The target is a CoA-binding domain-containing protein from leotiomyceta, possibly a single domain of it: MPTTRSSTRPAAPEPTMQTAARAFLSSPSFAVAGASSNPAKYGHILFTWYLSHSLPVTPLNPSSPSITIPSHPQPKSHATVPSPSALPHPGQTALSIVTPPAVTSKVLKEARDAGVRAVWLQPGSFGEEELAYAEREWPGRAVGGFGEGTRGAEGWCLLVDGEAAMRGREKM

The starting design is an 80-residue minibinder: MDERRRRLLLAMEELLRAMRRGEGPFEEYQAAFYKLAYQYNQASASSSVPDELSERIDRVFEELAQEFYRLLYEHERRKR

Predicted structure:
Amino acid sequence: MPTTRSSTRPAAPEPTMQTAARAFLSSPSFAVAGASSNPAKYGHILFTWYLSHSLPVTPLNPSSPSITIPSHPQPKSHATVPSPSALPHPGQTALSIVTPPAVTSKVLKEARDAGVRAVWLQPGSFGEEELAYAEREWPGRAVGGFGEGTRGAEGWCLLVDGEAAMRGREKM
Amino acid sequence: MDERRRRLLLAMEELLRAMRRGEGPFEEYQAAFYKLAYQYNQASASSSVPDELSERIDRVFEELAQEFYRLLYEHERRKR
């Protein structure tokens, strides 16, 4: 279990990370690293979150050419890309990352090299090195770490904090 | 740890029963499911030895996810 640190700031740290979350969700397109066909896996739930909000999303999966999402009238297949450099428009794409920290390190470097617009590190996908790299390379456009949005030890989660950011996006 | 996992199990079982009763708005079930999915992911990432509690949690979460996706599908159909 990662050690969680609660941060107390005199200025409103929630608004700062919330600003990054809004910037992330203002992107023209999205991708999920760690996307899965298994409905009980986090990467599947994140991918379907994007679909349910009618947001364009691409699954990243280096091992499978597609993922399948249960849908009516029949399951729908979504073509994957193996890495951020293979995204159609990396500079217009915000990347949700739900991979183990060691994989996340590789994905972040590839995303930076490809010019990905923004990154969101899901809880469980990062350690201190990954978070520091993301904050440095995507100033104002990296979501992650630990904060009030998910209460202390849990960090910033698209499924919870993304709903609020979606509402803020519309006002901007 | 065991207390956190037991609380997770109870919360998932309660949500599953509420979803099956169908008495609340979909958005409320969606918000609750997303929060529990996050907590489940954290518990699964830290588990090192399978035990009876972990197996129950896995089984209940699978049921919860199936029920949630059934509700999501119905909700999306109404919007089409």
């Amino acid at each position: 279990m990662p050690t969680t640190r609660s941060s107390t700031r005199p200025a409103a740290p929630e608004p700062t990370m919330q600003t990054a979350a809004r910037a992330f969700l203002s992107s023209p397109s999205f991708a999920v690293a760690g996307a899965s066909s298994n409905p009980a896996k986090y990467g599947h739930i994140l991918f379907t979150w994007y679909l349910s909000h009618s947001l364009p999303v691409t699954p990243l999966n280096p091992s499978s050419p597609s993922i399948t999402i249960p849908s009516h009238p029949q399951p729908k297949s979504h073509a994957t890309v193996p890495s951020p450099s293979a995204l159609p428009h990396p500079g217009q794409t915000a990347l949700s990352i739900v991979t183990p920290p060691a994989v996340t390190s590789k994905v972040l470097k590839e995303a930076r090299d490809a010019g990905v617009r923004a990154v969101w590190l899901q809880p469980g996908s990062f350690g201190e090195e990954e978070l520091a790299y993301a904050e440095r390379e995507w100033p104002g456009r990296a979501v992650g770490g630990f904060g009030e949005g998910t209460r202390g030890a849990e960090g910033w989660c698209l499924l919870v904090d993304g709903e609020a950011a979606m509402r803020g996006r519309e006002k901007m | 740890m065991d207390e956190r996992r037991r609380r997770l199990l109870l919360a998932m079982e309660e949500l599953l029963r509420a979803m099956r009763r169908g008495e609340g708005p979909f958005e409320e079930y969606q918000a609750a499911f997303y929060k529990l999915a996050y907590q489940y992911n954290q518990a699964s990432a830290s588990s090192s030895v399978p035990d009876e509690l972990s197996e129950r949690i896995d089984r209940v979460f699978e049921e919860l996810a199936q029920e949630f996706y059934r509700l999501l599908y119905e909700h999306e159909r109404r919007k089409r």

The binder's second and third helices lie against a target helix that carries Y42, I45, T48 and W49, and reach the loops around target P39, H72, P123 and E154. All structures and binding effects here come from computer modelling, with nothing measured. Each trial alters the parent, meaning the best design so far.

## Trial 1: Y69L

Can leucine replace binder Y69, which touches target P39 and H44 and hydrogen-bonds to T48? The change is computed to be unfavorable, and the binder can no longer be placed reliably. Leucine cannot form a side-chain hydrogen bond, which may matter beside polar target H44 and T48.

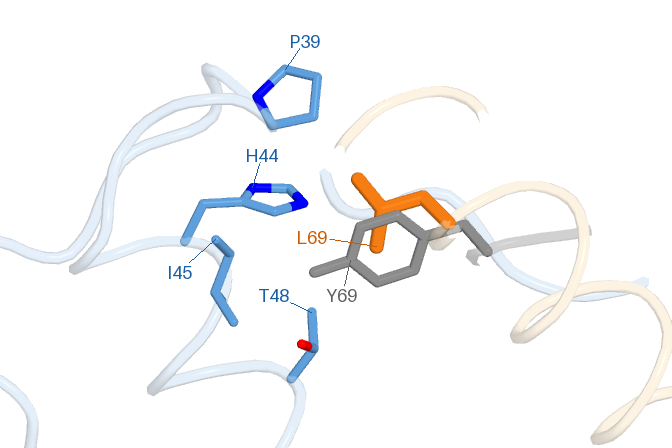
Y69L near target P39, H44 and T48, with the old side chain gray, the new one orange and target residues blue. These views use one predicted model apiece and draw its polar contacts as dashes; some don't hold up in repeat predictions, and the text doesn't count them.

## Trial 2: Y38H

Binder Y38 rests against target P123, E154 and C157 and hydrogen-bonds to the E154 backbone, so what does histidine do here? It ranks higher and joins the parent. H38 still meets target P123 and C157 but hydrogen-bonds to Y42. A smaller polar ring may fit better among these loops.

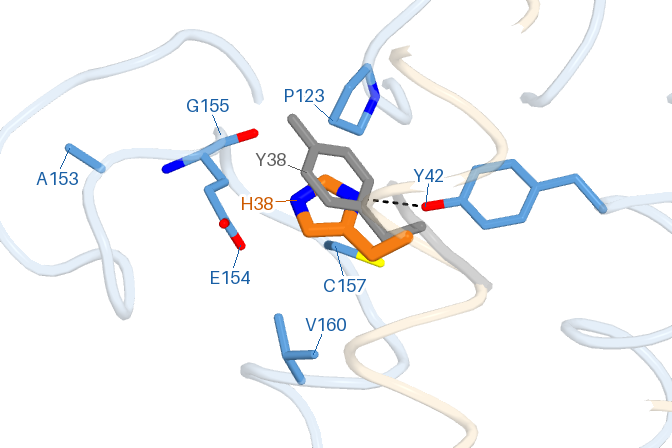
Y38H among target Y42, P123, E154 and C157.

## Trial 3: H38Q

Could glutamine take over from binder H38, with its hydrogen bond to target Y42? Predicted affinity decreases, and the binding geometry becomes uncertain. Glutamine can also hydrogen-bond, so the rigid ring probably contributes too.

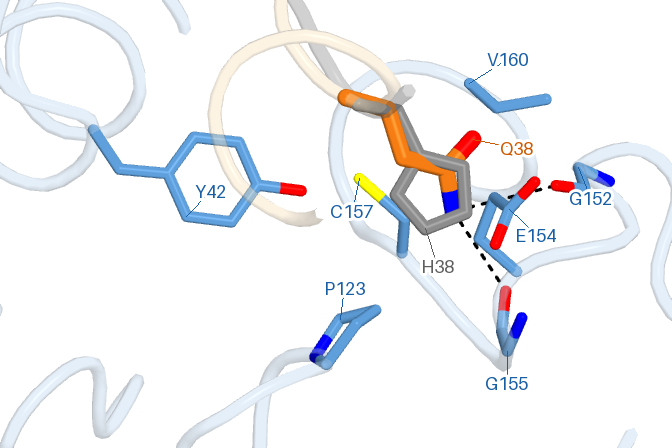
H38Q near target Y42, P123 and C157.

## Trial 4: N41H

Binder N41 touches target Y42 and hydrogen-bonds to the P123 backbone; how does histidine compare? It brings a predicted gain and is kept. H41 bonds to the target A40 backbone instead and lies against K41 and Y42. The ring likely adds packing surface while preserving a polar link.

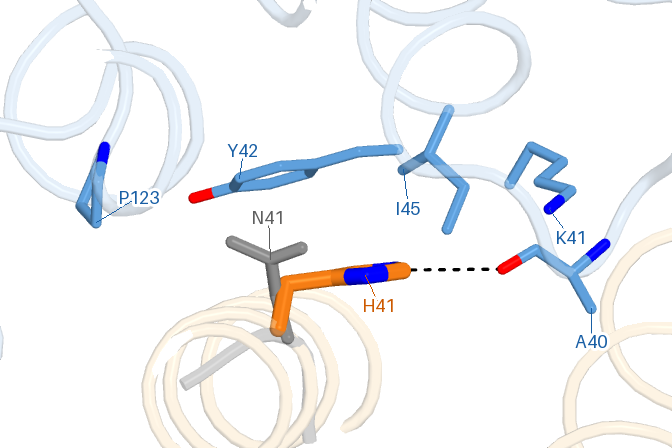
N41H beside target A40, K41 and Y42.

## Trial 5: Y34W

What if binder Y34, nestled against hydrophobic target I45, W49 and L159, becomes tryptophan? The design ranks far lower. W34 retains those neighbors and adds target T48, but binder H38 loses a hydrogen bond to the target G155 backbone. The larger ring may disturb the fit farther along the helix.

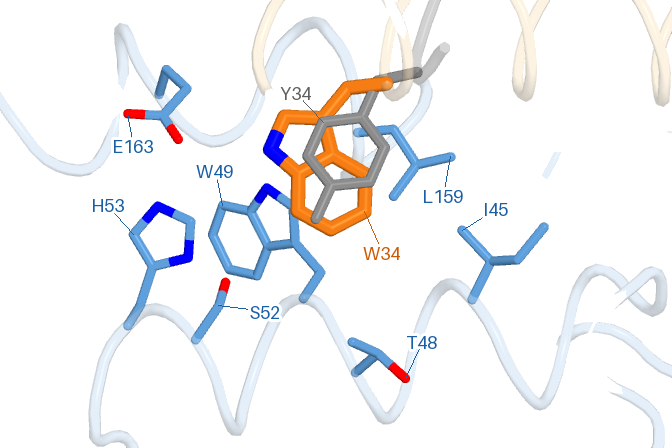
Y34W with target I45, T48, W49 and L159.

## Trial 6: Y73A

What happens when binder Y73, which contacts target S71 and H72, is trimmed to alanine? Predicted affinity increases, and A73 stays. It only grazes target H72, while binder Q42 gains a hydrogen bond to the target A153 backbone. Removing bulk may let the binder settle differently.

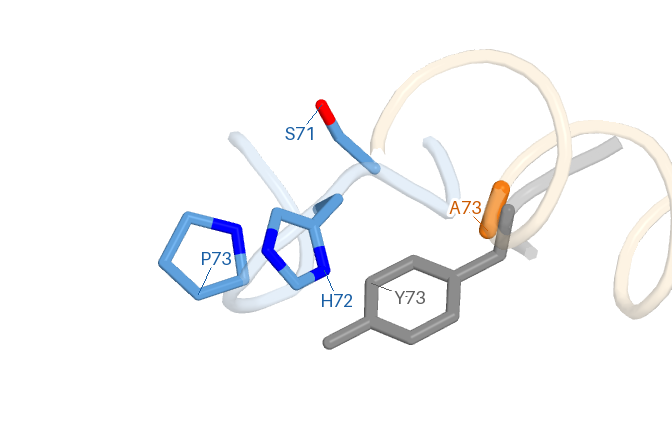
Y73A beside target S71 and H72.

## Trial 7: A37M

Binder A37 just brushes target I45 and L159, so how does the longer methionine fare? It is predicted to be severely damaging, and no dependable binding arrangement emerges. Although methionine suits hydrophobic neighbors, there is probably too little room for it.

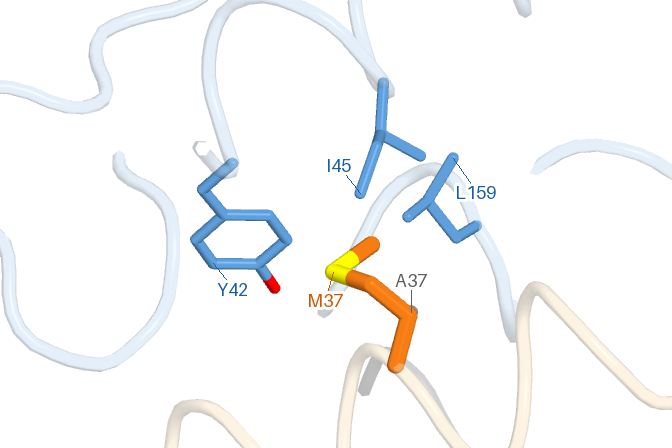
A37M near target Y42, I45 and L159.

## Trial 8: F61A and E62Y

Binder F61 leans on target A40 and I45, and binder E62 skims A40; what follows from making them alanine and tyrosine? The result is a large predicted loss. The binder shifts, A61 hardly reaches the target, and Y62 meets target P39. Binder H38 also loses its hydrogen bonds to the target backbone. Losing the phenylalanine's packing is a plausible cause, but the two changes cannot be separated.

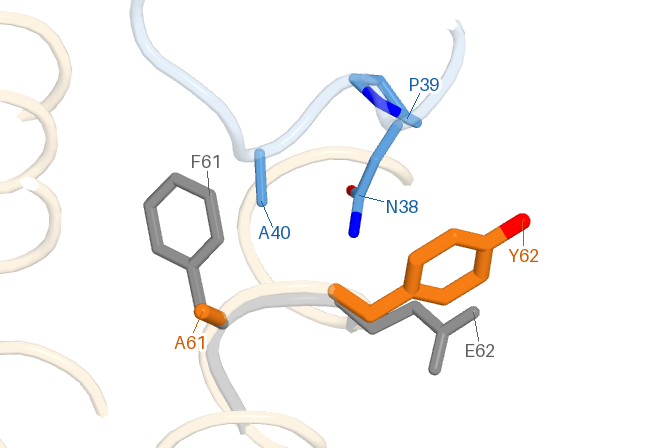
F61A and E62Y near target N38, P39 and A40, with the old binder overlaid on the new pose.

## Trial 9: R80Y

Does tyrosine make a difference at terminal binder R80, which has no lasting target contact? The ranking is essentially unchanged, so R80 remains. Y80 finds no stable partner either, which likely explains the indifference.

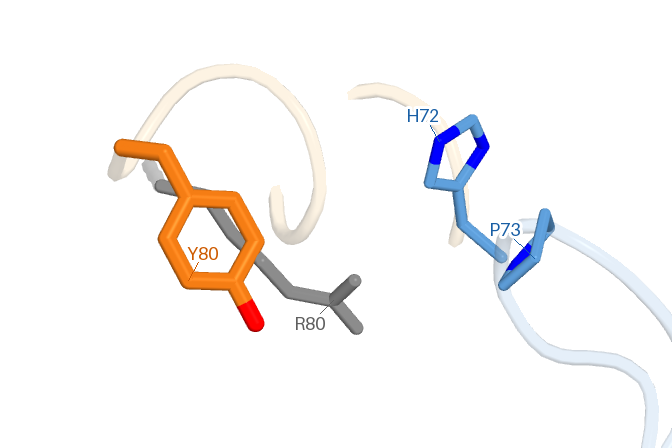
R80Y near target H72 and P73.

## Trial 10: E62I

How does isoleucine do in place of binder E62, at the fringe of target A40? It ranks lower. I62 makes the same faint contact, and binder H41 loses touch with target K41. The local contacts offer no clear explanation.

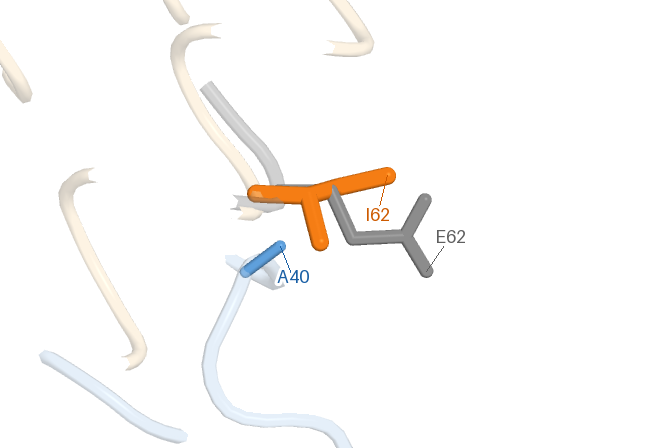
E62I beside target A40.

## Trial 11: H38Y

Binder H38 now hydrogen-bonds to the backbone of target E154 and G155 and touches C157 and V160; what does restoring tyrosine do? This is computed to be strongly unfavorable. Y38 adds contact with target P123 but gives up the E154 bond, and binder Q39 and Q42 each lose a contact with that loop. Tyrosine seems too long for the arrangement histidine supports.

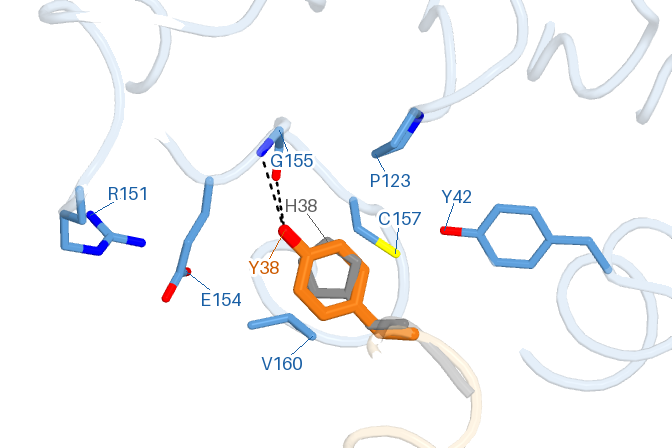
H38Y among target P123, E154, G155, C157 and V160.

## Trial 12: Q39E

What is the effect of glutamate at binder Q39, which lies against target E154? It is predicted to be tolerated, without an advantage, and Q39 stays. Two negative charges now sit close together, but binder H38 gains a hydrogen bond to target Y42, perhaps offsetting the repulsion.

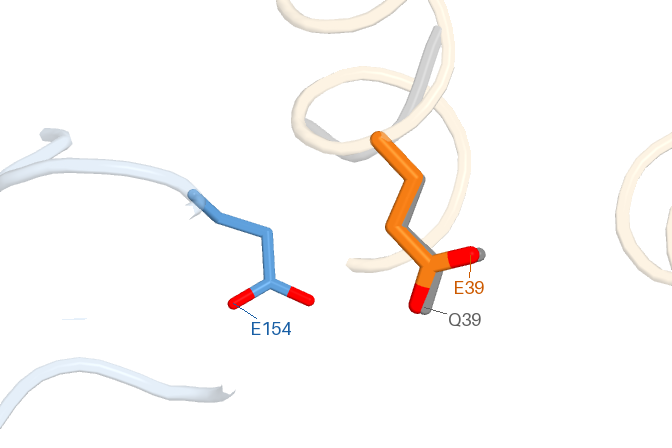
Q39E next to target E154.

## Trial 13: H38N

Can asparagine stand in for binder H38 and its bonds to the target E154 and G155 backbone? The change gives a predicted loss. N38 hydrogen-bonds to target Y42 and touches C157, but no longer holds E154, G155 or V160. Histidine appears to combine size, rigidity and polarity better than tyrosine or either amide.

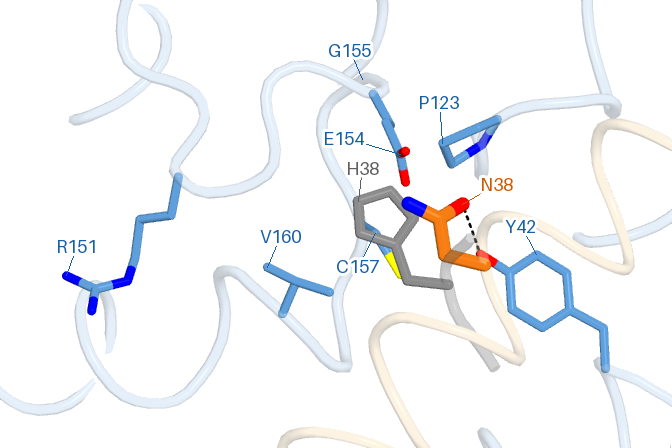
H38N among target Y42, E154, G155, C157 and V160.

## Trial 14: L72W and E74L

Neither binder L72 nor E74 holds a steady target contact in this parent, so what do tryptophan and leucine do there? The pair is predicted to be advantageous, and both are carried forward. W72 settles against target T48, L51 and I69 and hydrogen-bonds to S52, while L74 meets target H72. Binder Q30 also bonds to target S52. Tryptophan's broad ring and NH group suit this mixed surface, though this trial cannot divide the credit.

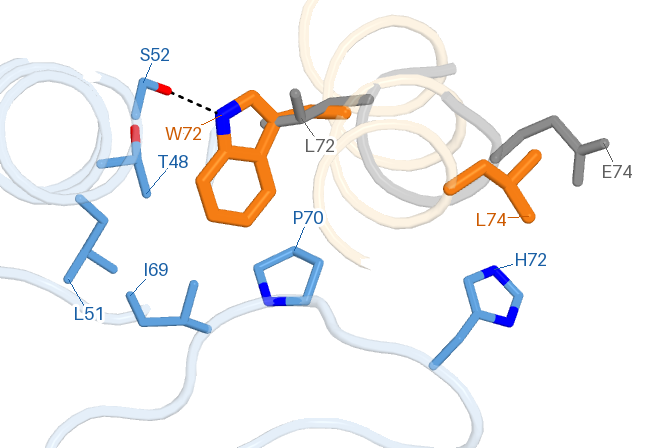
L72W and E74L with target T48, L51, S52, I69 and H72.

## Trial 15: L74R

What if binder L74, resting on target H72, becomes arginine? Predicted affinity holds about level, and the parent keeps L74. R74 makes no persistent target contact, which suggests that W72 supplied most of the previous gain.

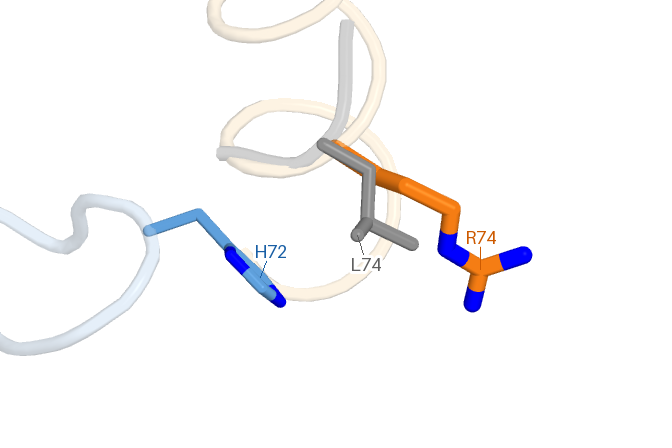
L74R near target H72.

## Trial 16: Y69D

Binder Y69 now touches target P39, H44, I45 and P70 and hydrogen-bonds to T48; how does aspartate compare? It ranks about the same, so Y69 stays. D69 leaves target I45 and T48 but hydrogen-bonds to H44. Unlike leucine, it preserves a polar link, which may be what counts. However, this parent also has W72 against target T48, so the comparison is imperfect.

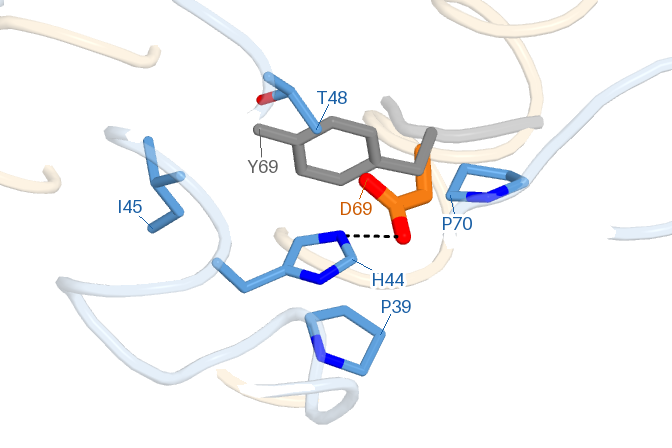
Y69D with target P39, H44, I45, T48 and P70.

## What this target wants

The best design comes from trial 14 and carries Y38H, N41H, L72W, Y73A and E74L: MDERRRRLLLAMEELLRAMRRGEGPFEEYQAAFYKLAHQYHQASASSSVPDELSERIDRVFEELAQEFYRLWALHERRKR

It ranks far higher than the start, and its interface is modelled with confidence.

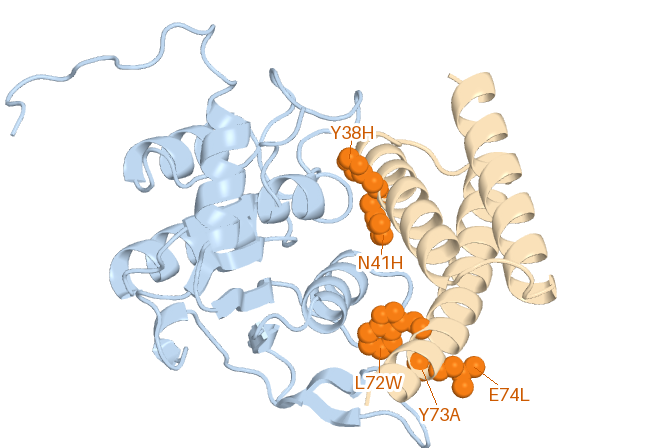
The final complex, with the target pale blue, the binder pale orange and the changed side chains as orange spheres.

The predictions favor an aromatic core around target I45, formed by binder F33, Y34 and F61, with a small residue at binder 37. They favor histidine at binder 38, bonding to the backbone of target E154 and G155, and at binder 41, reaching the target backbone around A40.

Farther along the binder, they favor a hydrogen-bonding side chain at 69, probably tryptophan at 72 against target T48, L51, S52 and I69, and alanine over tyrosine at 73. Binder positions 39, 74 and 80 tolerate the alternatives tried.

The predictions argue against extra bulk at binder 34 and 37, tyrosine or an amide at 38, isoleucine at 62, leucine at 69, and F61A paired with E62Y. Here, a side chain's fit appears to matter more than how much of the target it touches.